# Nanobody design against the flagellar protein FliT

The target was FliT, a flagellar protein from Dechloromonas agitata, and the sequence used may represent only one domain of it.

Target sequence: MTPLALAREAACLSEEMVKLAHAQAWETLAETERRRAAVLARLSLDGLSDSATPEFVDLLKQIQRCDSDVRSHVEPWMASVKTLLAGLQSSTKPK

The binder was a nanobody of 118 residues, numbered here sequentially rather than by an antibody scheme.

Starting sequence: QVQLQESGGGLVQAGGSLRLSCAASGSILLLHDMGWYRQAPGKEREFVAAIRSDGSTKYADSVKGRFTISRDNAKNTVYLQMNSLKPEDTAVYYCAVAGFLGLEPRYWGQGTQVTVSS

Structure prediction before any mutation:
């Protein structure tokens, strides 16, 4: 797959993650994030043409905006859960 | 596929400093949350530091104020500056692609040995 094709797929999954975070569909969000992680791990600059570069850069910016949006919905919830779990744990540090 | 290569480990006296590097290839580092983990002999692997794609950082309590994680996106590299080293910092240090939002890391480097002598 080309870098542009991988970036388009990652951006599509990122937009889906935003919708899932807004809907508080946490399990499906985690599943979708795993799929995106596999795509991102393959996303490099190798084989990116000059003509594809403007769209590629825009797709990366879109992914970053989606990440910020998802974090804003998820992190307050995760912080609350982490605080609760820390209150239940002994003094042993987590793995 | 993303590959991670650590460097910069070695033997250092207590109170000394080391800078670890993690060069990524096969993927664009700026899209990933990255972390450093360590494992001392006979112990479980533990979290040390993370830097997110947005640049925010987190540290384990045991290293806070002594260690600094940073990123150079142009070089596709993450760094761990380790100051005021203690013998208990002795471990194999691993770079990892951290899971988004704190999920378990999936992509690990080979590790670099740090030994702090007293």
């Amino acid at each position: 797959m080309t870098p542009l094709a991988l970036a388009r797929e990652a951006a599509c999954l990122s937009e889906e993650m935003v919708k899932l975070a807004h809907a508080q569909a946490w399990e499906t969000l985690a599943e979708t994030e795993r799929r995106r992680a596999a795509v991102l791990a393959r996303l490099s600059l190798d084989g990116l043409s000059d003509s594809a570069t403007p769209e590629f850069v825009d797709l990366l910016k879109q992914i970053q905006r989606c990440d910020s949006d998802v974090r804003s919905h998820v992190e307050p919830w995760m912080a609350s859960v982490k605080t609760l779990l820390a209150g239940l744990q002994s003094s042993t540090k987590p793995k | 596929q993303v590959q991670l290569q650590e460097s910069g480990g070695g033997l250092v006296q207590a109170g000394g400093s080391l800078r670890l590097s993690c060069a990524a290839s096969g993927s664009i580092l700026l899209l990933h949350d990255m972390g450093w983990y360590r494992q001392a002999p006979g112990k479980e692997r533990e979290f040390v530091a993370a830097i997110r794609s947005d640049g925010s950082t987190k540290y384990a309590d045991s290293v806070k104020g002594r260690f600094t994680i940073s990123r150079d996106n142009a070089k596709n590299t993450v760094y761990l500056q380790m100051n005021s080293l203690k013998p208990e910092d002795t471990a194999v240090y691993y770079c990892a692609v951290a899971g988004f939002l704190g999920l378990e890391p999936r992509y690990w480097g080979q590790g670099t040995q740090v030994t702090v002598s007293s």

The site was mostly helical. It included a largely nonpolar stretch from Leu40 and Ala41 into the loop at Leu43 to Leu45, and a region where Met17, Val70 and Val74 lay among charged residues such as Glu33, Asp67, Arg71 and Glu75. All the complexes were modeled, so every structure and binding outcome is a prediction rather than a measurement.

Each design was made from, and compared with, the best one so far, called the template. Replacements are always in the binder.

## Arginine at 53 and phenylalanine at 107

With arginine in place of Ser53 in CDR2 and phenylalanine in place of Tyr107 in CDR3, predicted affinity fell. Ser53 had hydrogen-bonded to the target's Arg71. Arginine instead formed a salt bridge with the target's Asp67 but came near its like-charged Arg36. Phenylalanine kept tyrosine's contact with the target's Ala41. Neither replacement could be blamed separately.

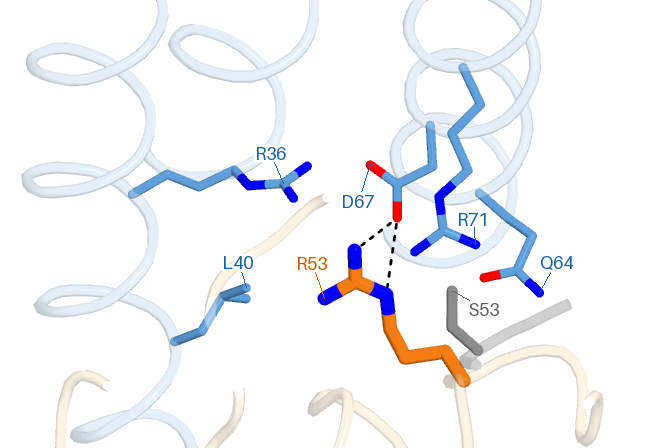
Arginine in place of Ser53 near target Arg36, Asp67 and Arg71, with the old side chain gray, the new one orange and target residues blue. These views use one predicted model apiece and draw its polar contacts as dashes; the text follows the consensus of the predictions, so the two can differ.

## Tyrosine at 52

Tyrosine in place of Arg52 in CDR2 was expected to give a much weaker binder. Arg52 had rested against the target's Arg71, despite their like charges, and formed a salt bridge with its Glu75. Neutral tyrosine kept only the packing. Neighboring binder residues gained hydrogen bonds, but these apparently could not offset losing the salt bridge and the backbone hydrogen bond from framework Val2 to the target's Ala41.

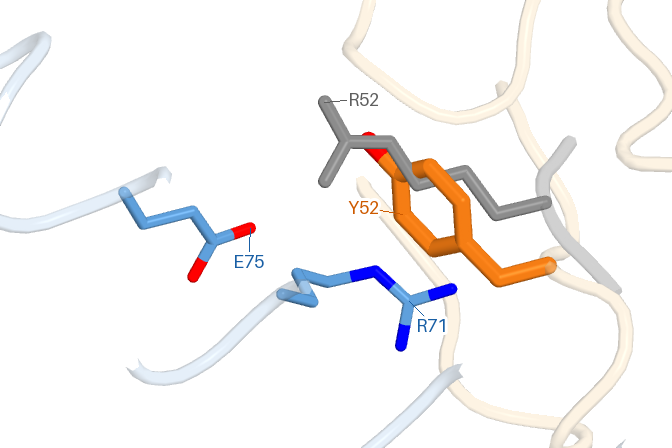
Tyrosine in place of Arg52, with target Arg71 and Glu75.

## Glutamate at 52

Glutamate in place of Arg52 lowered predicted affinity. Reversing the charge created a salt bridge with the target's Arg71 but put an acid beside its Glu75, although the binder's Lys58 now paired with that residue. Val2 also lost hold of the target's Ala41. Both replacements at 52 suggested that arginine's pairing with Glu75 was worth its closeness to Arg71.

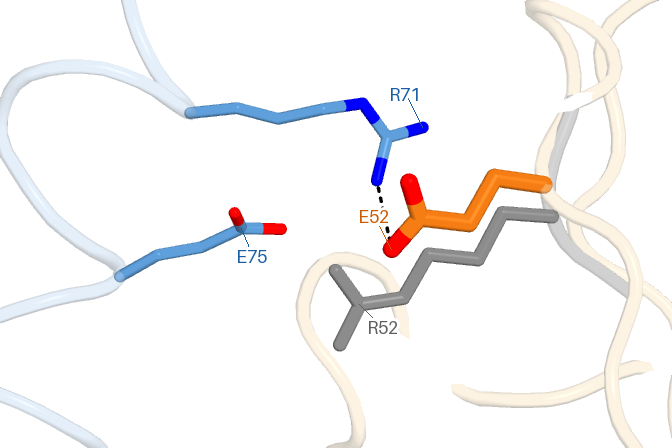
Glutamate in place of Arg52, beside target Arg71 and Glu75.

## Leucine at 107

Leucine in place of Tyr107 was expected to hurt binding. The tyrosine had lain against the target's Ala41, whereas leucine made no lasting contact, and the binder's Val2 stopped packing there too. A broad ring probably covered this small alanine better than a shorter, branched chain could.

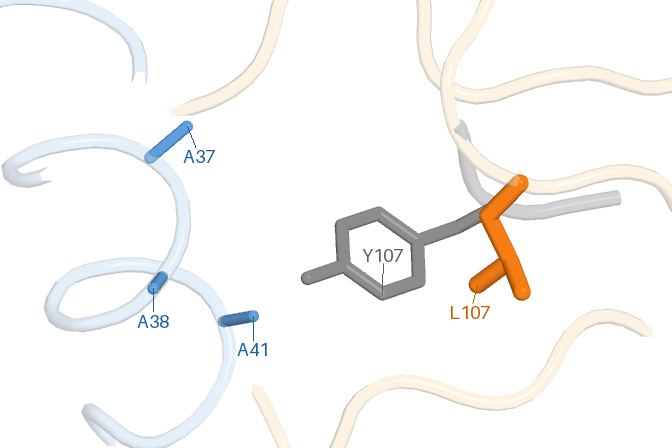
Leucine in place of Tyr107, with target Ala37, Ala38 and Ala41.

## Threonine at 101

Predicted affinity dropped sharply with threonine in place of Leu101 in CDR3. Leucine had packed against the target's Arg71 and Val74. The variant could not be placed reliably on the target, so its contacts were unknown. Threonine was plausibly too short and polar for this spot.

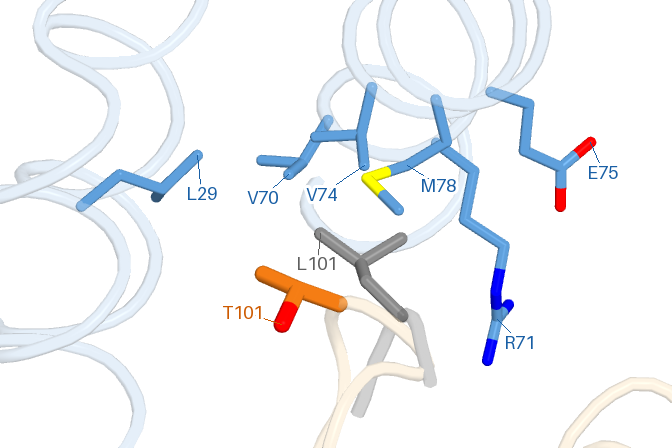
Threonine in place of Leu101, with target residues including Val70, Arg71 and Val74.

## Glycine at 107

Glycine in place of Tyr107 gave a design expected to be a weaker binder. Removing the side chain ended its contact with the target's Ala41, and Val2 lost its backbone hydrogen bond there. The binder's Arg106 gained packing on the target's Ala37, apparently too little to replace the ring.

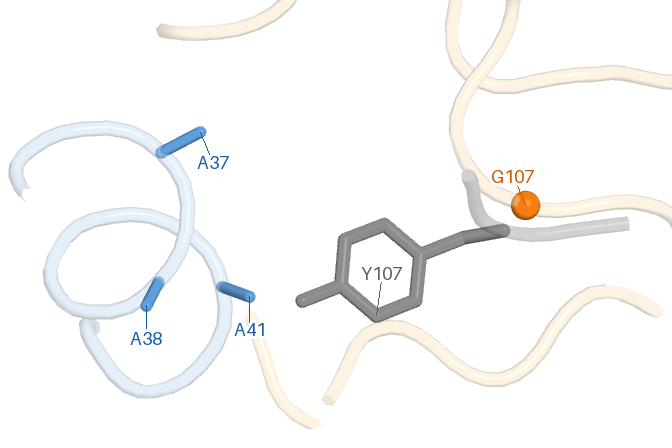
Glycine in place of Tyr107, near target Ala37, Ala38 and Ala41.

## Tyrosine at 27

With tyrosine in place of Ser27 in CDR1, predicted affinity declined. The serine had hydrogen-bonded to the backbone of the target's Leu40 and Leu43, while tyrosine kept only the packing on Ala41. The backbone hydrogen bonds from the binder's Val2 and Ile28 also disappeared. A short side chain bearing a hydroxyl seemed to let the two backbones meet.

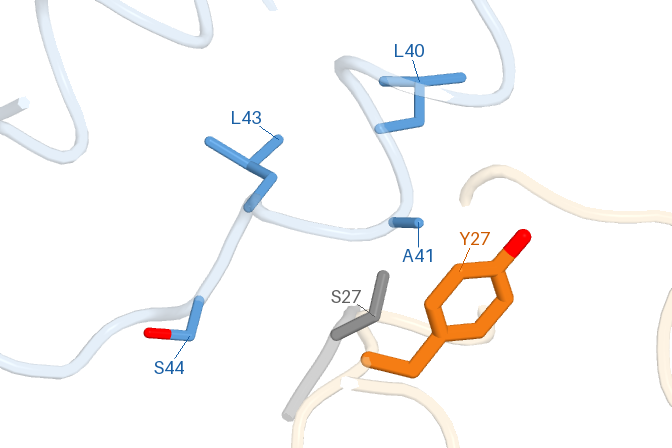
Tyrosine in place of Ser27, with target Leu40, Ala41, Leu43 and Ser44.

## Aspartate at 104

Aspartate in place of Glu104 in CDR3 was expected to help binding. The replacement shortened the side chain while keeping its charge. Neither residue held a steady contact with the target, so the contacts did not explain the gain. This design became the template.

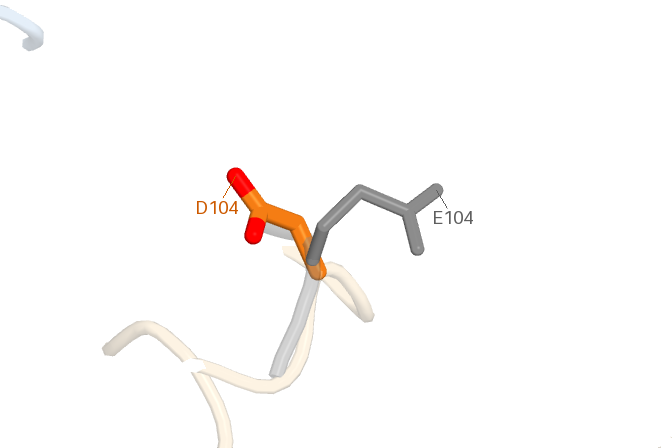
Aspartate in place of Glu104, with no target residue near enough to draw.

## Glutamine at 32

Predicted affinity rose with glutamine in place of His32 in CDR1. Histidine had packed against the target's Leu40, whereas glutamine only grazed Leu40 and Ala41. The binder's Leu31 shifted from the target's Leu43 and Leu60 to Ile63 and Gln64, and Ile28 left the target's Phe56. The slimmer, flexible side chain may have let the loop settle more favorably. Gln32 joined Asp104 in the template.

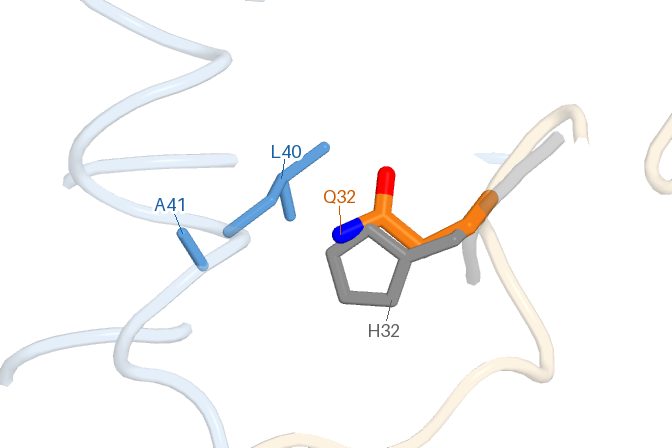
Glutamine in place of His32, beside target Leu40 and Ala41.

## Valine at 27 and arginine at 107

Valine in place of Ser27, together with arginine in place of Tyr107, was expected to hurt binding badly. Valine had no hydroxyl to bond to the backbone of the target's Leu40 and Leu43, and arginine scarcely reached its Ala41. Val2 again lost its backbone hydrogen bond. Either replacement, or both, could have been responsible.

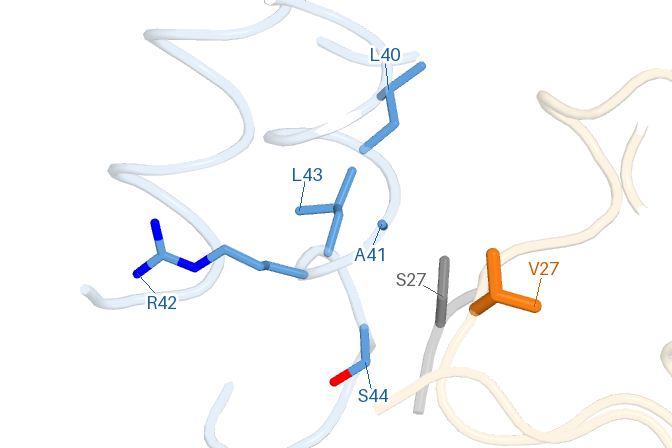
Valine in place of Ser27, with target residues Leu40 through Ser44.

## Aspartate at 26

Aspartate in place of Gly26 in CDR1 sent predicted affinity far down. Glycine had only brushed the target's Ala41, Arg42 and Ser44, and the variant had no trustworthy modeled position. Any side chain might have crowded this close approach, or the loop may have needed glycine's backbone freedom.

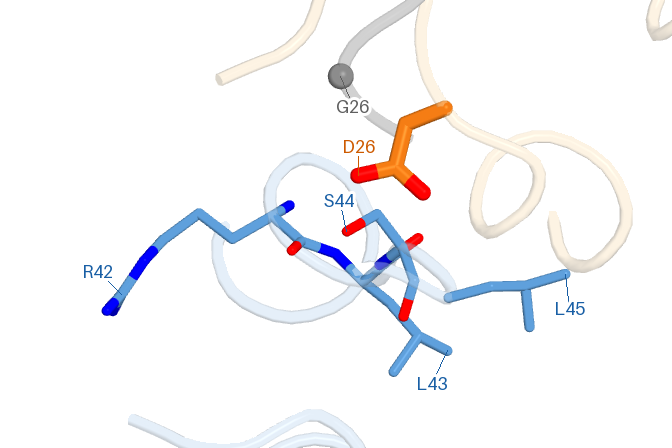
Aspartate in place of Gly26, laid onto the earlier design's pose beside target Arg42 through Leu45.

## Arginine at 32

A much weaker binder was expected with arginine in place of Gln32. Arginine packed against the target's Leu40, which glutamine had hardly touched, but the binder's Ser27 lost its hydrogen bond to that residue's backbone. The added bulk may have disturbed a more valuable interaction.

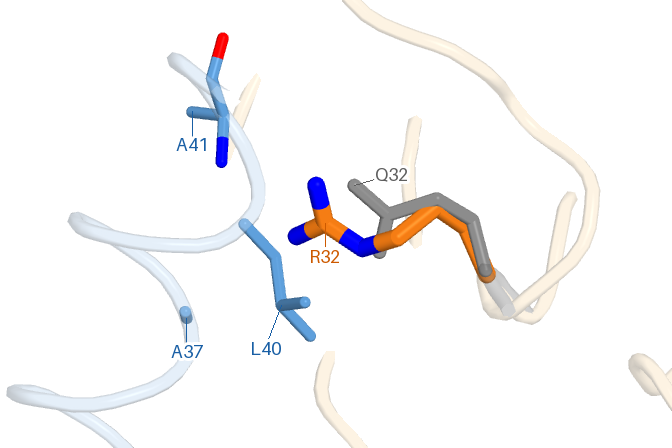
Arginine in place of Gln32, with target Ala37, Leu40 and Ala41.

## Leucine at 98 and threonine at 102

Leucine in place of Ala98 and threonine in place of Gly102, both in CDR3, were expected to make a stronger binder. Neither position contacted the target consistently, before or after, but the binder's Asp54 gained a salt bridge with the target's Arg71. The larger side chains may have steadied the loop, though their contributions could not be separated. Both entered the template.

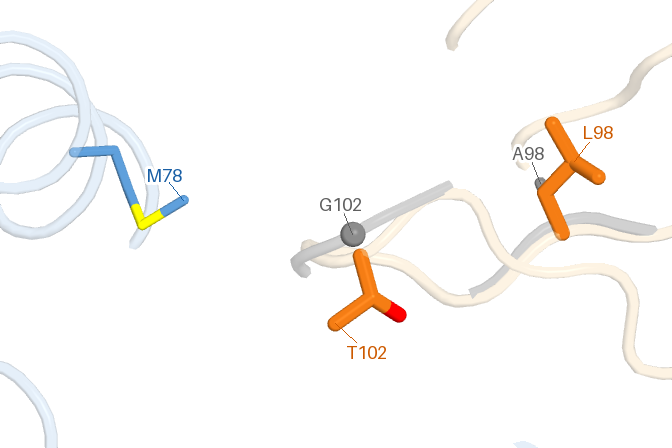
Leucine in place of Ala98 and threonine in place of Gly102, with target Met78.

## Glycine at 31

With glycine in place of Leu31 in CDR1, predicted affinity fell steeply. Leucine had packed against the target's Ile63 and Gln64, while glycine merely skimmed its Asp67. The binder's Ser27 also lost its hydrogen bond to the target's Leu43. The leucine probably both buried nonpolar surface and braced the loop.

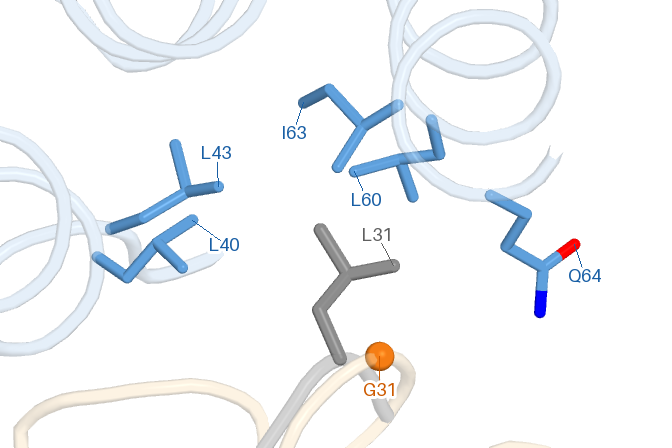
Glycine in place of Leu31, with target residues including Leu60, Ile63 and Gln64.

## Tyrosine at 32 and asparagine at 102

Tyrosine in place of Gln32, with asparagine in place of Thr102, was expected to weaken binding greatly. Tyrosine packed against the target's Leu40 and hydrogen-bonded to its backbone, while the binder's Ser27 lost its own bond there and Val2 lost its bond to Ala41. Position 102 stayed out of steady contact. The pattern resembled that of arginine at 32, but asparagine could also have contributed.

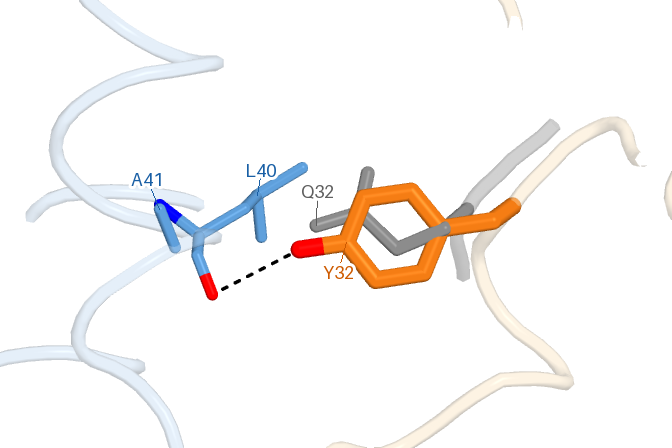
Tyrosine in place of Gln32, beside target Leu40 and Ala41.

## Tyrosine at 27 in the current template

Tyrosine in place of Ser27, now on the updated template, cut predicted affinity severely. As before, it packed on the target's Ala41 but gave up serine's hydrogen bonds, and those of Val2 and Ile28 went too. Renewed packing of Ile28 on the target's Phe56 apparently could not compensate.

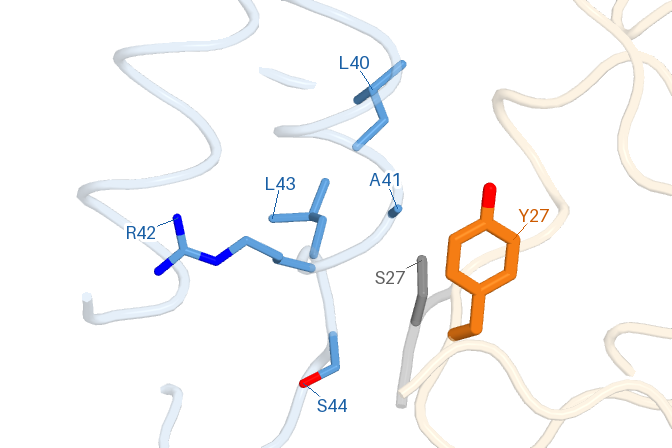
Tyrosine in place of Ser27, with target residues Leu40 through Ser44.

## Histidine at 100

Histidine in place of Phe100 in CDR3 left predicted affinity about the same. Phenylalanine had packed against the target's Met17, Glu33, Asp67, Val70 and Arg71. Histidine kept only the contacts with Glu33 and Asp67, including a backbone hydrogen bond to Glu33. Its polar ring may have suited these acids well enough to balance the lost packing. The template kept phenylalanine.

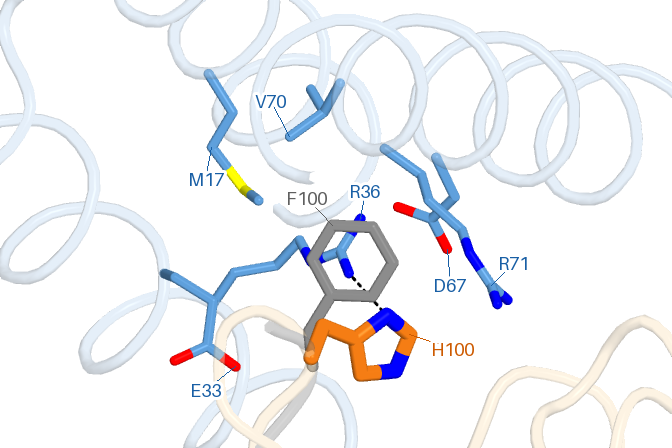
Histidine in place of Phe100, with target residues including Met17, Glu33, Asp67 and Val70.

## The final design and what FliT favored

The best design carried Gln32, Leu98, Thr102 and Asp104. It was expected to be a far stronger binder than the start, and its interface was modeled with confidence.

Final sequence: QVQLQESGGGLVQAGGSLRLSCAASGSILLLQDMGWYRQAPGKEREFVAAIRSDGSTKYADSVKGRFTISRDNAKNTVYLQMNSLKPEDTAVYYCAVLGFLTLDPRYWGQGTQVTVSS

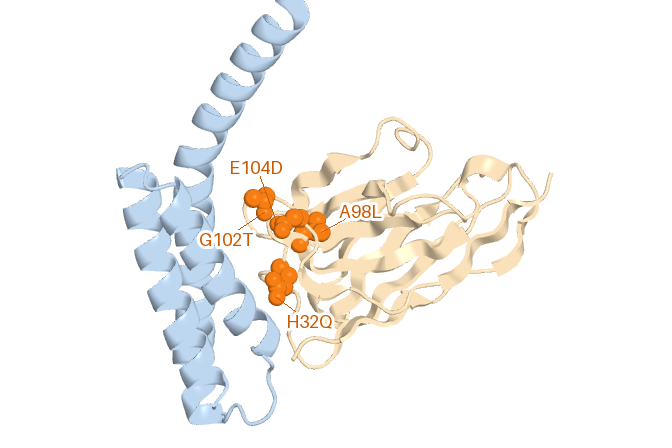
The whole final complex, with the target pale blue, the binder pale orange and side chains that differ from the start as orange spheres.

Along the target's Leu40 to Leu43, the predictions favored backbone recognition: glycine at binder position 26, serine's small hydroxyl at 27, and backbone hydrogen bonds from Val2 and Ile28. They also favored an aromatic ring at 107 over the target's Ala41 and leucine at 31 against its Ile63 and Gln64.

Across the rest of the site, they favored leucine at 101 against the target's Val70 and Val74, and either phenylalanine or histidine at 100. Binder Arg52 paired with the target's Glu75, Asp33 and Asp54 with its Arg71, and Arg106 with its Glu33, although among these binder residues only Arg52 was tested by replacement.

The predictions argued against bulk at 27 or 32, aspartate at 26, shrinking the side chains at 31, 101 or 107, and removing the positive charge at 52. Every retained replacement made little or no direct contact, suggesting that the gains came from supporting the residues that carried the interface.